The starting design is an antibody Fv modelled against a DUF86 domain-containing protein from Methanoregulaceae. It sits across a largely helical surface and the loop that runs between the helices. All structures and binding effects described here come from computation rather than measurement.

Target sequence: MSEKRAYALFLYDMACAVDKILEYTKSLSRQNLLENELVKDAILRNIQVLGDAAKKVPPEFIASHQEIDWKGIAGLRDIITHQYFRVDWNILWTTIQEDLPPLSSTLHSLLERSLADDNGRSV

Starting design: VH: EVQLVQSGAEVKKPGESLKISCKGSGYTFTDYIIGWVRQMPGKGLEWMGLIYPDTSYTEYSPSFQGQVTISADKSITTAYLQWSSLKASDTAMYYCAREDPYDSTGLDSWGQGTLVTVSS VL: DIVMTQTPLSSPVTLGQPASISCRSSQSLLGYFGNNYLSWLQQRPGQPPRLLIYEASKRFSGVPDRFSGSGAGTDFTLKISRVEAEDVGVYYCMQNPLYPFTFGGGTKVEIK

Computed backbone of the complex, before any changes:
Amino acid sequence: MSEKRAYALFLYDMACAVDKILEYTKSLSRQNLLENELVKDAILRNIQVLGDAAKKVPPEFIASHQEIDWKGIAGLRDIITHQYFRVDWNILWTTIQEDLPPLSSTLHSLLERSLADDNGRSV
Amino acid sequence: EVQLVQSGAEVKKPGESLKISCKGSGYTFTDYIIGWVRQMPGKGLEWMGLIYPDTSYTEYSPSFQGQVTISADKSITTAYLQWSSLKASDTAMYYCAREDPYDSTGLDSWGQGTLVTVSS
Amino acid sequence: DIVMTQTPLSSPVTLGQPASISCRSSQSLLGYFGNNYLSWLQQRPGQPPRLLIYEASKRFSGVPDRFSGSGAGTDFTLKISRVEAEDVGVYYCMQNPLYPFTFGGGTKVEIK
Repeated sequence: MSEKRAYALFLYDMACAVDKILEYTKSLSRQNLLENELVKDAILRNIQVLGDAAKKVPPEFIASHQEIDWKGIAGLRDIITHQYFRVDWNILWTTIQEDLPPLSSTLHSLLERSLADDNGRSV
Repeated sequence: EVQLVQSGAEVKKPGESLKISCKGSGYTFTDYIIGWVRQMPGKGLEWMGLIYPDTSYTEYSPSFQGQVTISADKSITTAYLQWSSLKASDTAMYYCAREDPYDSTGLDSWGQGTLVTVSS
Repeated sequence: DIVMTQTPLSSPVTLGQPASISCRSSQSLLGYFGNNYLSWLQQRPGQPPRLLIYEASKRFSGVPDRFSGSGAGTDFTLKISRVEAEDVGVYYCMQNPLYPFTFGGGTKVEIK
């Protein structure tokens, strides 16, 4: 293998953060979420973990994996960091329902390919 | 102040080689992508490709793959666009532009352009 | 490649009047979190392009508020609320979620 998958730890952190957000919200309505400050804080923390991990992924991996909106992930983390009380929870609810499930699937697929390459080459 | 300063205008003949440069300053050169954009006389803009100088990773538009070589020397904060054999159809203005790989601003700072004229 | 179609080709405008430029992409530019990855560039005569608008509607640093962008998905608009003499030039839309980045054909704004 000419490409070393040193970024796999960061992909794992991203996947874990996304899966936690999905788990925290799977039984909630939009209204239930809007009224639950504890769950909102937990979501925001995991978005921050997601964004921080994404900014550690090398630019060449980002360029070759355009199926992930890396800029969106990093941008949302920056908004949360600077404008915590101005988060648009209606937009974020839509993101959780529509964008995070396929992101989770893509991240897990990339991790499985990374592990298969290590097993096939490191033995 | 972010600046991209390109090498001067070139007048060449078909078949000659050429390497033009783009020197970045006022920012951490290895944190950003440098893209190259062609503008043929009286025409619009065409993205040619990019380089990430920290690793020398390159990406080319299909229209330019195999036609040019993009490279960089991070020790002097300079990116390059190179032809091994120029054609008259390479006559154009060539811009370098900076991209942050982690935000959505796209090409946020542009060089002044290098006019390349290829004529017999 | 994402094809960007820009109209009109030329927009002669009376000084102080509004101008409106349309850009259509061959596929959606919508990313995560409701972001639309469409940029507008201005190229004044004899100058390199400069960034005006990114994410369809966000003004880049130093850009006057008479420039505004709108639209989503595949249909986008740049508006200049009151055209000034310094606004003469060619305006390009550019998509930047996917390499290769692609540009619209340009719209020339000129004072009539």

Antibody residues carry H: or L: for the heavy or light chain, and target residues have no prefix. Numbering is sequential along each chain.

In the heavy chain, CDR-H2 rests against Pro59 and Glu60, while CDR-H3 reaches Lys55, Pro59 and Ile62 and forms a salt bridge from H:Glu99 to Lys71. In the light chain, CDR-L1 lies over the region from Ile68 to Leu76 and extends to Thr95, Asp99 and Leu103. CDR-L3 meets Ala63 and Gln66. Each variant is made from, and compared with, the current lead, initially this design.

The first variant, L:Y99M, has much lower predicted affinity. In CDR-L3, L:Tyr99 lies against Ala63 and Gln66, and its backbone hydrogen-bonds to Gln66. With methionine, the antibody cannot be placed reliably on the target. Methionine retains the same backbone groups, which suggests that the broad, rigid ring supplies support that a flexible chain cannot. The tyrosine stays.

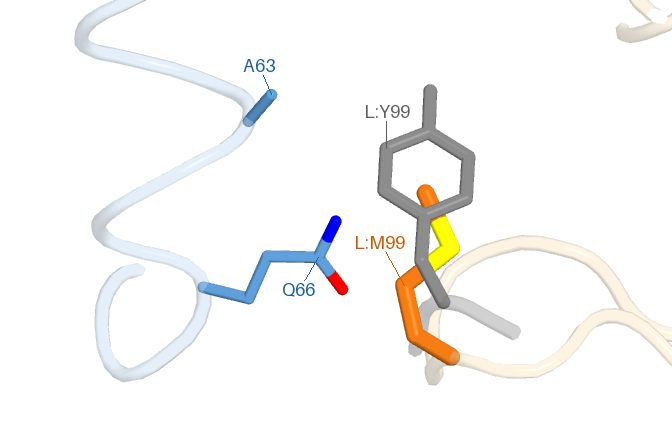
L:Y99M beside Ala63 and Gln66, with the old side chain in gray, the new one in orange and target residues in blue. In every panel, a dashed line is a polar contact in that particular model; the text follows the consensus of the predictions, so the two can differ.

The paired change H:Y102F/L:N35I is expected to help. In CDR-H3, H:Tyr102 contacts Lys55, Pro59 and Ile62 and hydrogen-bonds to the Val57 backbone. Phenylalanine, lacking the hydroxyl, gives up that bond and Pro59 and settles against Lys55, Ile62 and Ala74. In CDR-L1, both L:Asn35 and L:Ile35 only graze Gly72. Elsewhere, H:Pro101 loses contact with Pro59, and L:Tyr99 with Ala63. A less polar ring may suit the patch around Ile62 and Ala74, but neither change can be credited separately. Both are carried into the current lead.

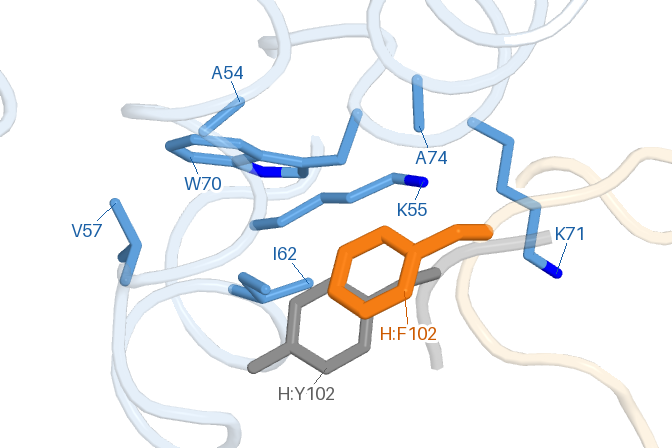
H:Y102F with Lys55, Val57, Ile62 and Ala74 among the surrounding target residues.

With H:Y57L, predicted affinity is lower. In the current lead, this CDR-H2 tyrosine spans Glu60 and Ala63. Leucine instead meets Pro59 and Glu60, while H:Glu59 takes up contact with Ala63. The flat ring may cover this helical surface better than a shorter, branched chain, and it is retained.

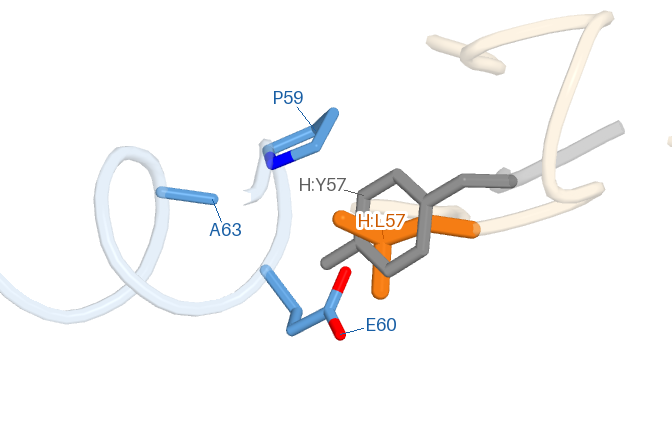
H:Y57L next to Pro59, Glu60 and Ala63.

Next comes L:Y32F/L:Y37F, which is expected to hurt severely. In CDR-L1, L:Tyr32 nestles against Ile68, Asp69, Ile73, Asp99 and Leu103, with a hydrogen bond from its backbone to Asp69. L:Tyr37 lies against Asp69 and Lys71 and hydrogen-bonds to Asp69 and the Gly72 backbone. The variant keeps the rings but removes their hydroxyls, and it yields no dependable model of the complex. Loss of the L:Tyr37 hydrogen bonds is a plausible cause, although the two changes are not separated here. Neither is kept.

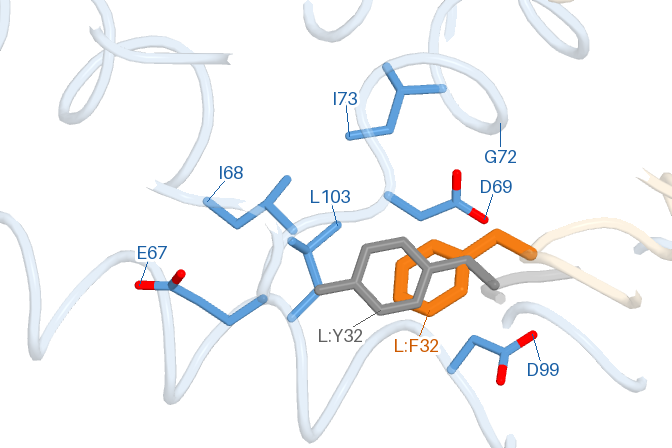
L:Y32F among target residues including Ile68, Asp69, Ile73, Asp99 and Leu103.

The single change L:Y32P gives far lower predicted affinity and is set aside. Proline removes the ring that reaches from Ile68 to Leu103. It also restricts the backbone and lacks an amide hydrogen, at a position whose backbone bonds to Asp69. Either loss could matter, but the variant's placement is too uncertain to distinguish them.

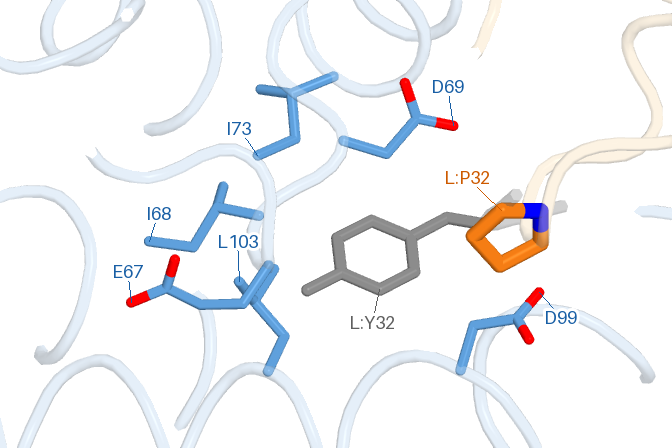
L:Y32P shown with Ile68, Asp69, Ile73, Asp99 and Leu103.

For L:G31N/L:F33Y, predicted affinity falls sharply. L:Gly31 only brushes Asp69, whereas L:Phe33 fits against Gly72, Ile73, Leu76 and Thr95 and bonds through its backbone to Asp99. No trustworthy arrangement emerges for the variant. An added hydroxyl may be unwelcome in this mostly nonpolar patch, or replacing glycine may disturb the shape of CDR-L1. The current lead is unchanged.

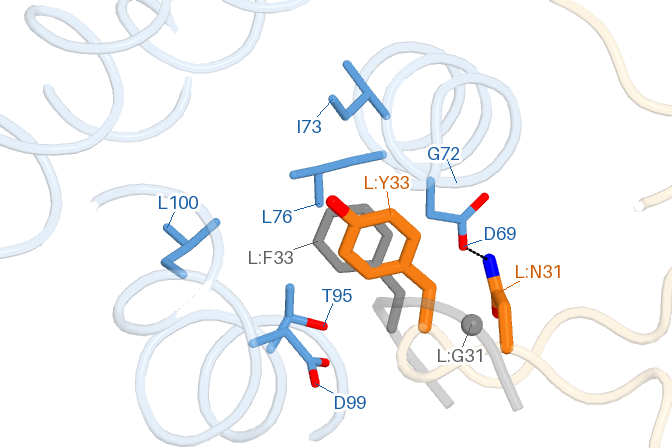
L:G31N/L:F33Y near Asp69, Gly72, Ile73, Leu76, Thr95 and Asp99.

H:D103I leaves predicted affinity about the same and is not adopted. Aspartate and isoleucine both make only marginal contact with Lys71. This CDR-H3 aspartate therefore seems to contribute little through its charge, despite the nearby lysine.

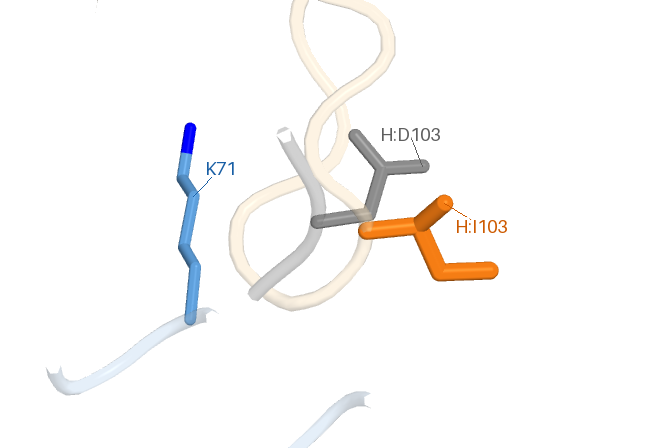
H:D103I alongside Lys71.

At the neighbouring position, H:F102E is expected to make little difference. Phenylalanine contacts Lys55, Ile62 and Ala74. Glutamate keeps Lys55 and Ala74, leaves Ile62, and forms salt bridges with Lys55 and Arg77. Meanwhile H:Tyr57 gains Pro59 and L:Tyr32 loses Ile68. Charge pairing may roughly offset the lost nonpolar contact and the cost of stripping water from a carboxylate, so the site appears to accept either chemistry. The current lead keeps phenylalanine.

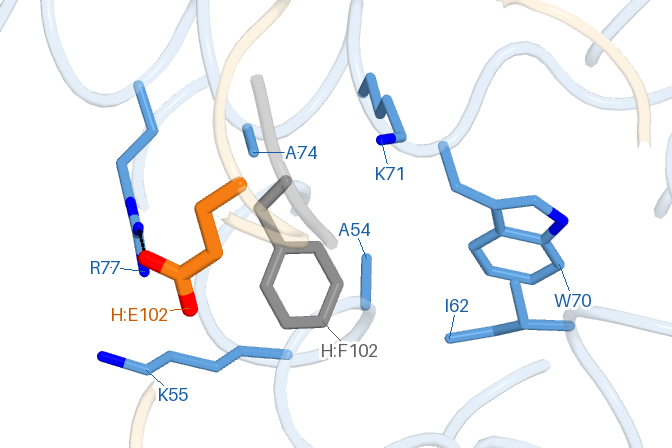
H:F102E with nearby Lys55, Ile62, Ala74 and Arg77.

The variant H:F102Y/L:N96I has far lower predicted affinity. The restored tyrosine contacts Lys55 and Ile62 and regains its bond to the Val57 backbone, but leaves Ala74. In CDR-L3, L:Asn96 scarcely reaches Lys71, whereas isoleucine presses against it. The backbones of H:Asp100, H:Pro101 and H:Asp103 also gain hydrogen bonds to Lys71. These added contacts do not explain the decline. A hydrophobic group beside the lysine's charge may be costly, but its effect cannot be separated from that of the tyrosine. Both changes are dropped.

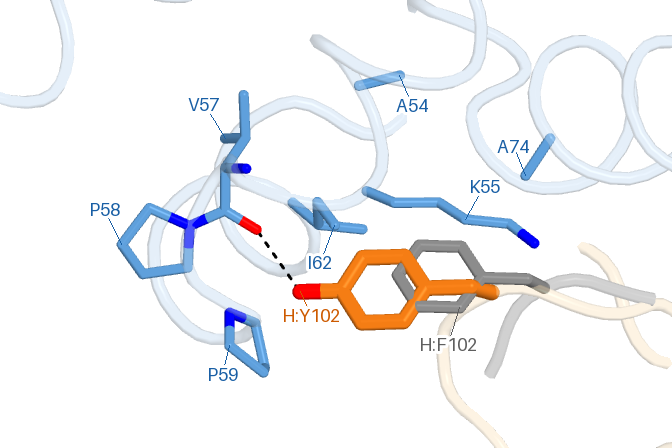
H:F102Y amid target residues including Lys55, Val57, Pro59, Ile62 and Ala74.

Back in CDR-L1, L:Y37W is expected to hurt greatly. Tyrosine bonds to Asp69 and the Gly72 backbone while lying against Lys71, but the tryptophan variant has no well-defined position on the target. The larger indole probably cannot reproduce the phenol's hydrogen-bond geometry. This reading also fits the earlier pair containing L:Y37F, and the tyrosine remains.

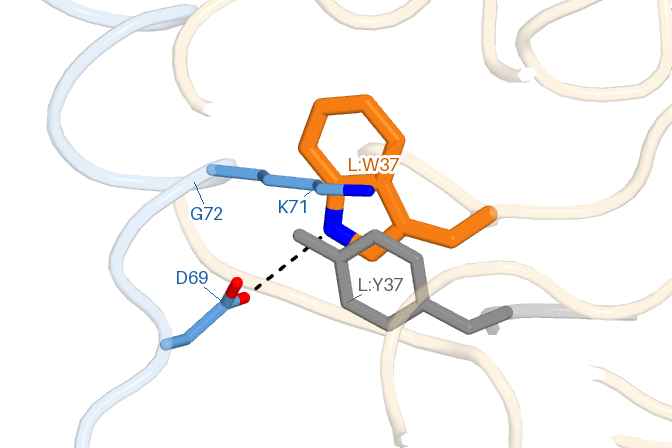
L:Y37W beside Asp69, Lys71 and Gly72.

With L:F33E, predicted affinity is much lower. The phenyl ring covers Gly72, Ile73, Leu76 and Thr95, and no reliable contacts can be assigned to its replacement. Glutamate would bring a negative charge onto a mostly nonpolar surface close to Asp99, a likely mismatch. The change is not kept.

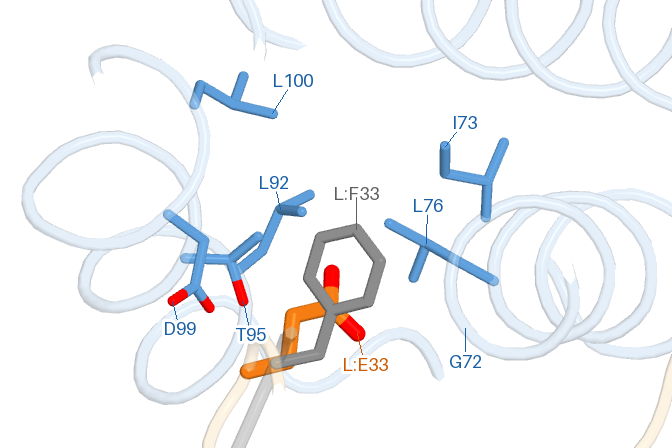
L:F33E laid onto the earlier design's pose, near Gly72, Ile73, Leu76, Thr95 and Asp99.

In CDR-L3, L:P97L gives higher predicted affinity. Proline and leucine alike only skim Gln66, so direct contacts do not account for the gain. Releasing proline's backbone constraint may let the loop settle more favorably. The change joins H:Y102F/L:N35I in the current lead.

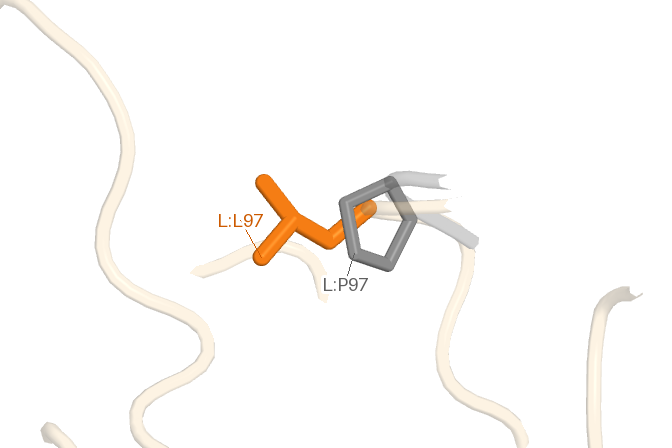
L:P97L, with no target residue close enough to be drawn.

Predicted affinity is essentially unchanged by H:Y52T. In CDR-H2, the tyrosine rests on Pro59, while threonine meets both Pro59 and Glu60. Contacts also form between H:Thr55 and Glu60, H:Tyr57 and Ser64, and H:Phe102 and Ala54. However, L:Tyr32 loses Ile68, and L:Tyr99 loses its backbone bond to Gln66. Heavy-chain gains may balance light-chain losses, and the current lead retains tyrosine.

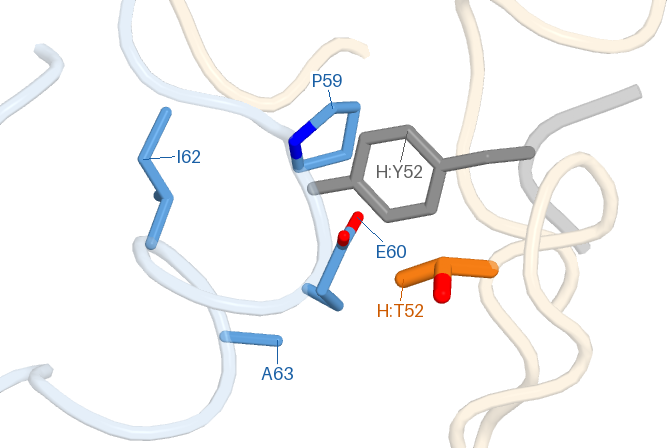
H:Y52T near Pro59, Glu60, Ile62 and Ala63.

The CDR-H1 change H:I33F is expected to help. Isoleucine has no persistent contact with the target, whereas phenylalanine reaches Pro59 and Ala63. H:Tyr52 gains Glu60, H:Pro101 regains Pro59 and L:Tyr99 regains Ala63, although H:Tyr57 loses Ala63. The longer aromatic side chain plausibly fills a gap over these small nonpolar residues, and it is carried forward.

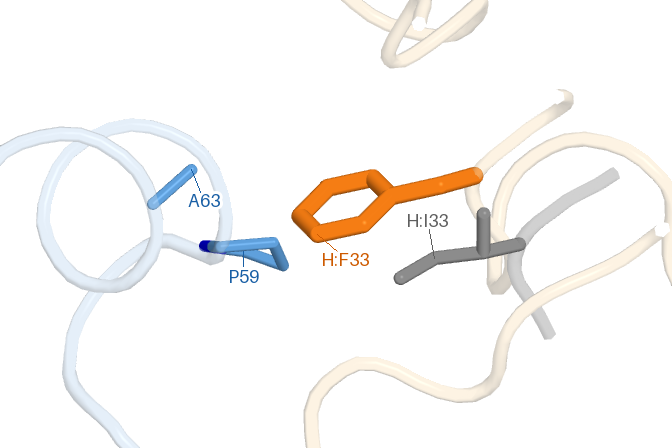
H:I33F beside Pro59 and Ala63.

The best design overall combines H:I33F/H:Y102F/L:N35I/L:P97L. Its predicted affinity is far higher than that of the starting design, and its interface is modelled with confidence.

Final design: VH: EVQLVQSGAEVKKPGESLKISCKGSGYTFTDYFIGWVRQMPGKGLEWMGLIYPDTSYTEYSPSFQGQVTISADKSITTAYLQWSSLKASDTAMYYCAREDPFDSTGLDSWGQGTLVTVSS VL: DIVMTQTPLSSPVTLGQPASISCRSSQSLLGYFGINYLSWLQQRPGQPPRLLIYEASKRFSGVPDRFSGSGAGTDFTLKISRVEAEDVGVYYCMQNLLYPFTFGGGTKVEIK

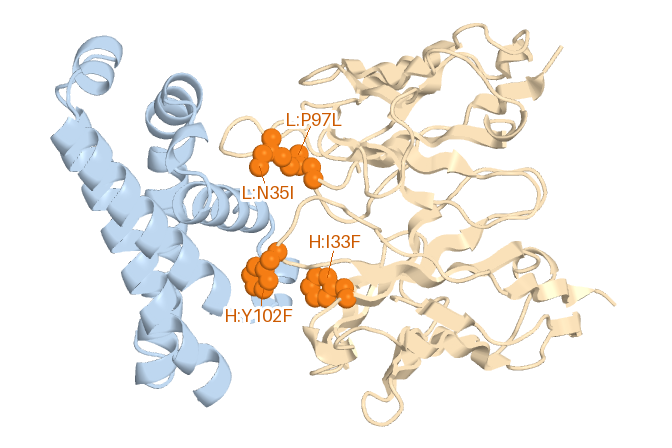
The whole final complex, with the target in pale blue, the binder in pale orange and side chains that differ from the start as orange spheres.

Against this target, the predictions favor an aromatic CDR-L1. L:Tyr32 spans the surface from Ile68 to Leu103, L:Phe33 covers the nonpolar patch of Ile73, Leu76 and Leu92, and L:Tyr37 offers its hydroxyl to Asp69 and Gly72. They also favor rings along the stretch from Pro59 to Gln66, supplied by H:Phe33, H:Tyr57 and L:Tyr99, and leucine over proline at L:97. H:Glu99 pairs with Lys71 in both the starting and final designs, though no variant tests it. There is more latitude at H:102, where phenylalanine and glutamate fare alike, at H:52, which accepts threonine, and at H:103, which accepts isoleucine.

The predictions argue against proline at L:32, a negative charge at L:33, tryptophan at L:37, and trading the rings at H:57 and L:99 for leucine and methionine, respectively. Removing the CDR-L1 tyrosine hydroxyls, or introducing L:G31N, L:F33Y or L:N96I, also looks risky, although that evidence comes only from paired changes.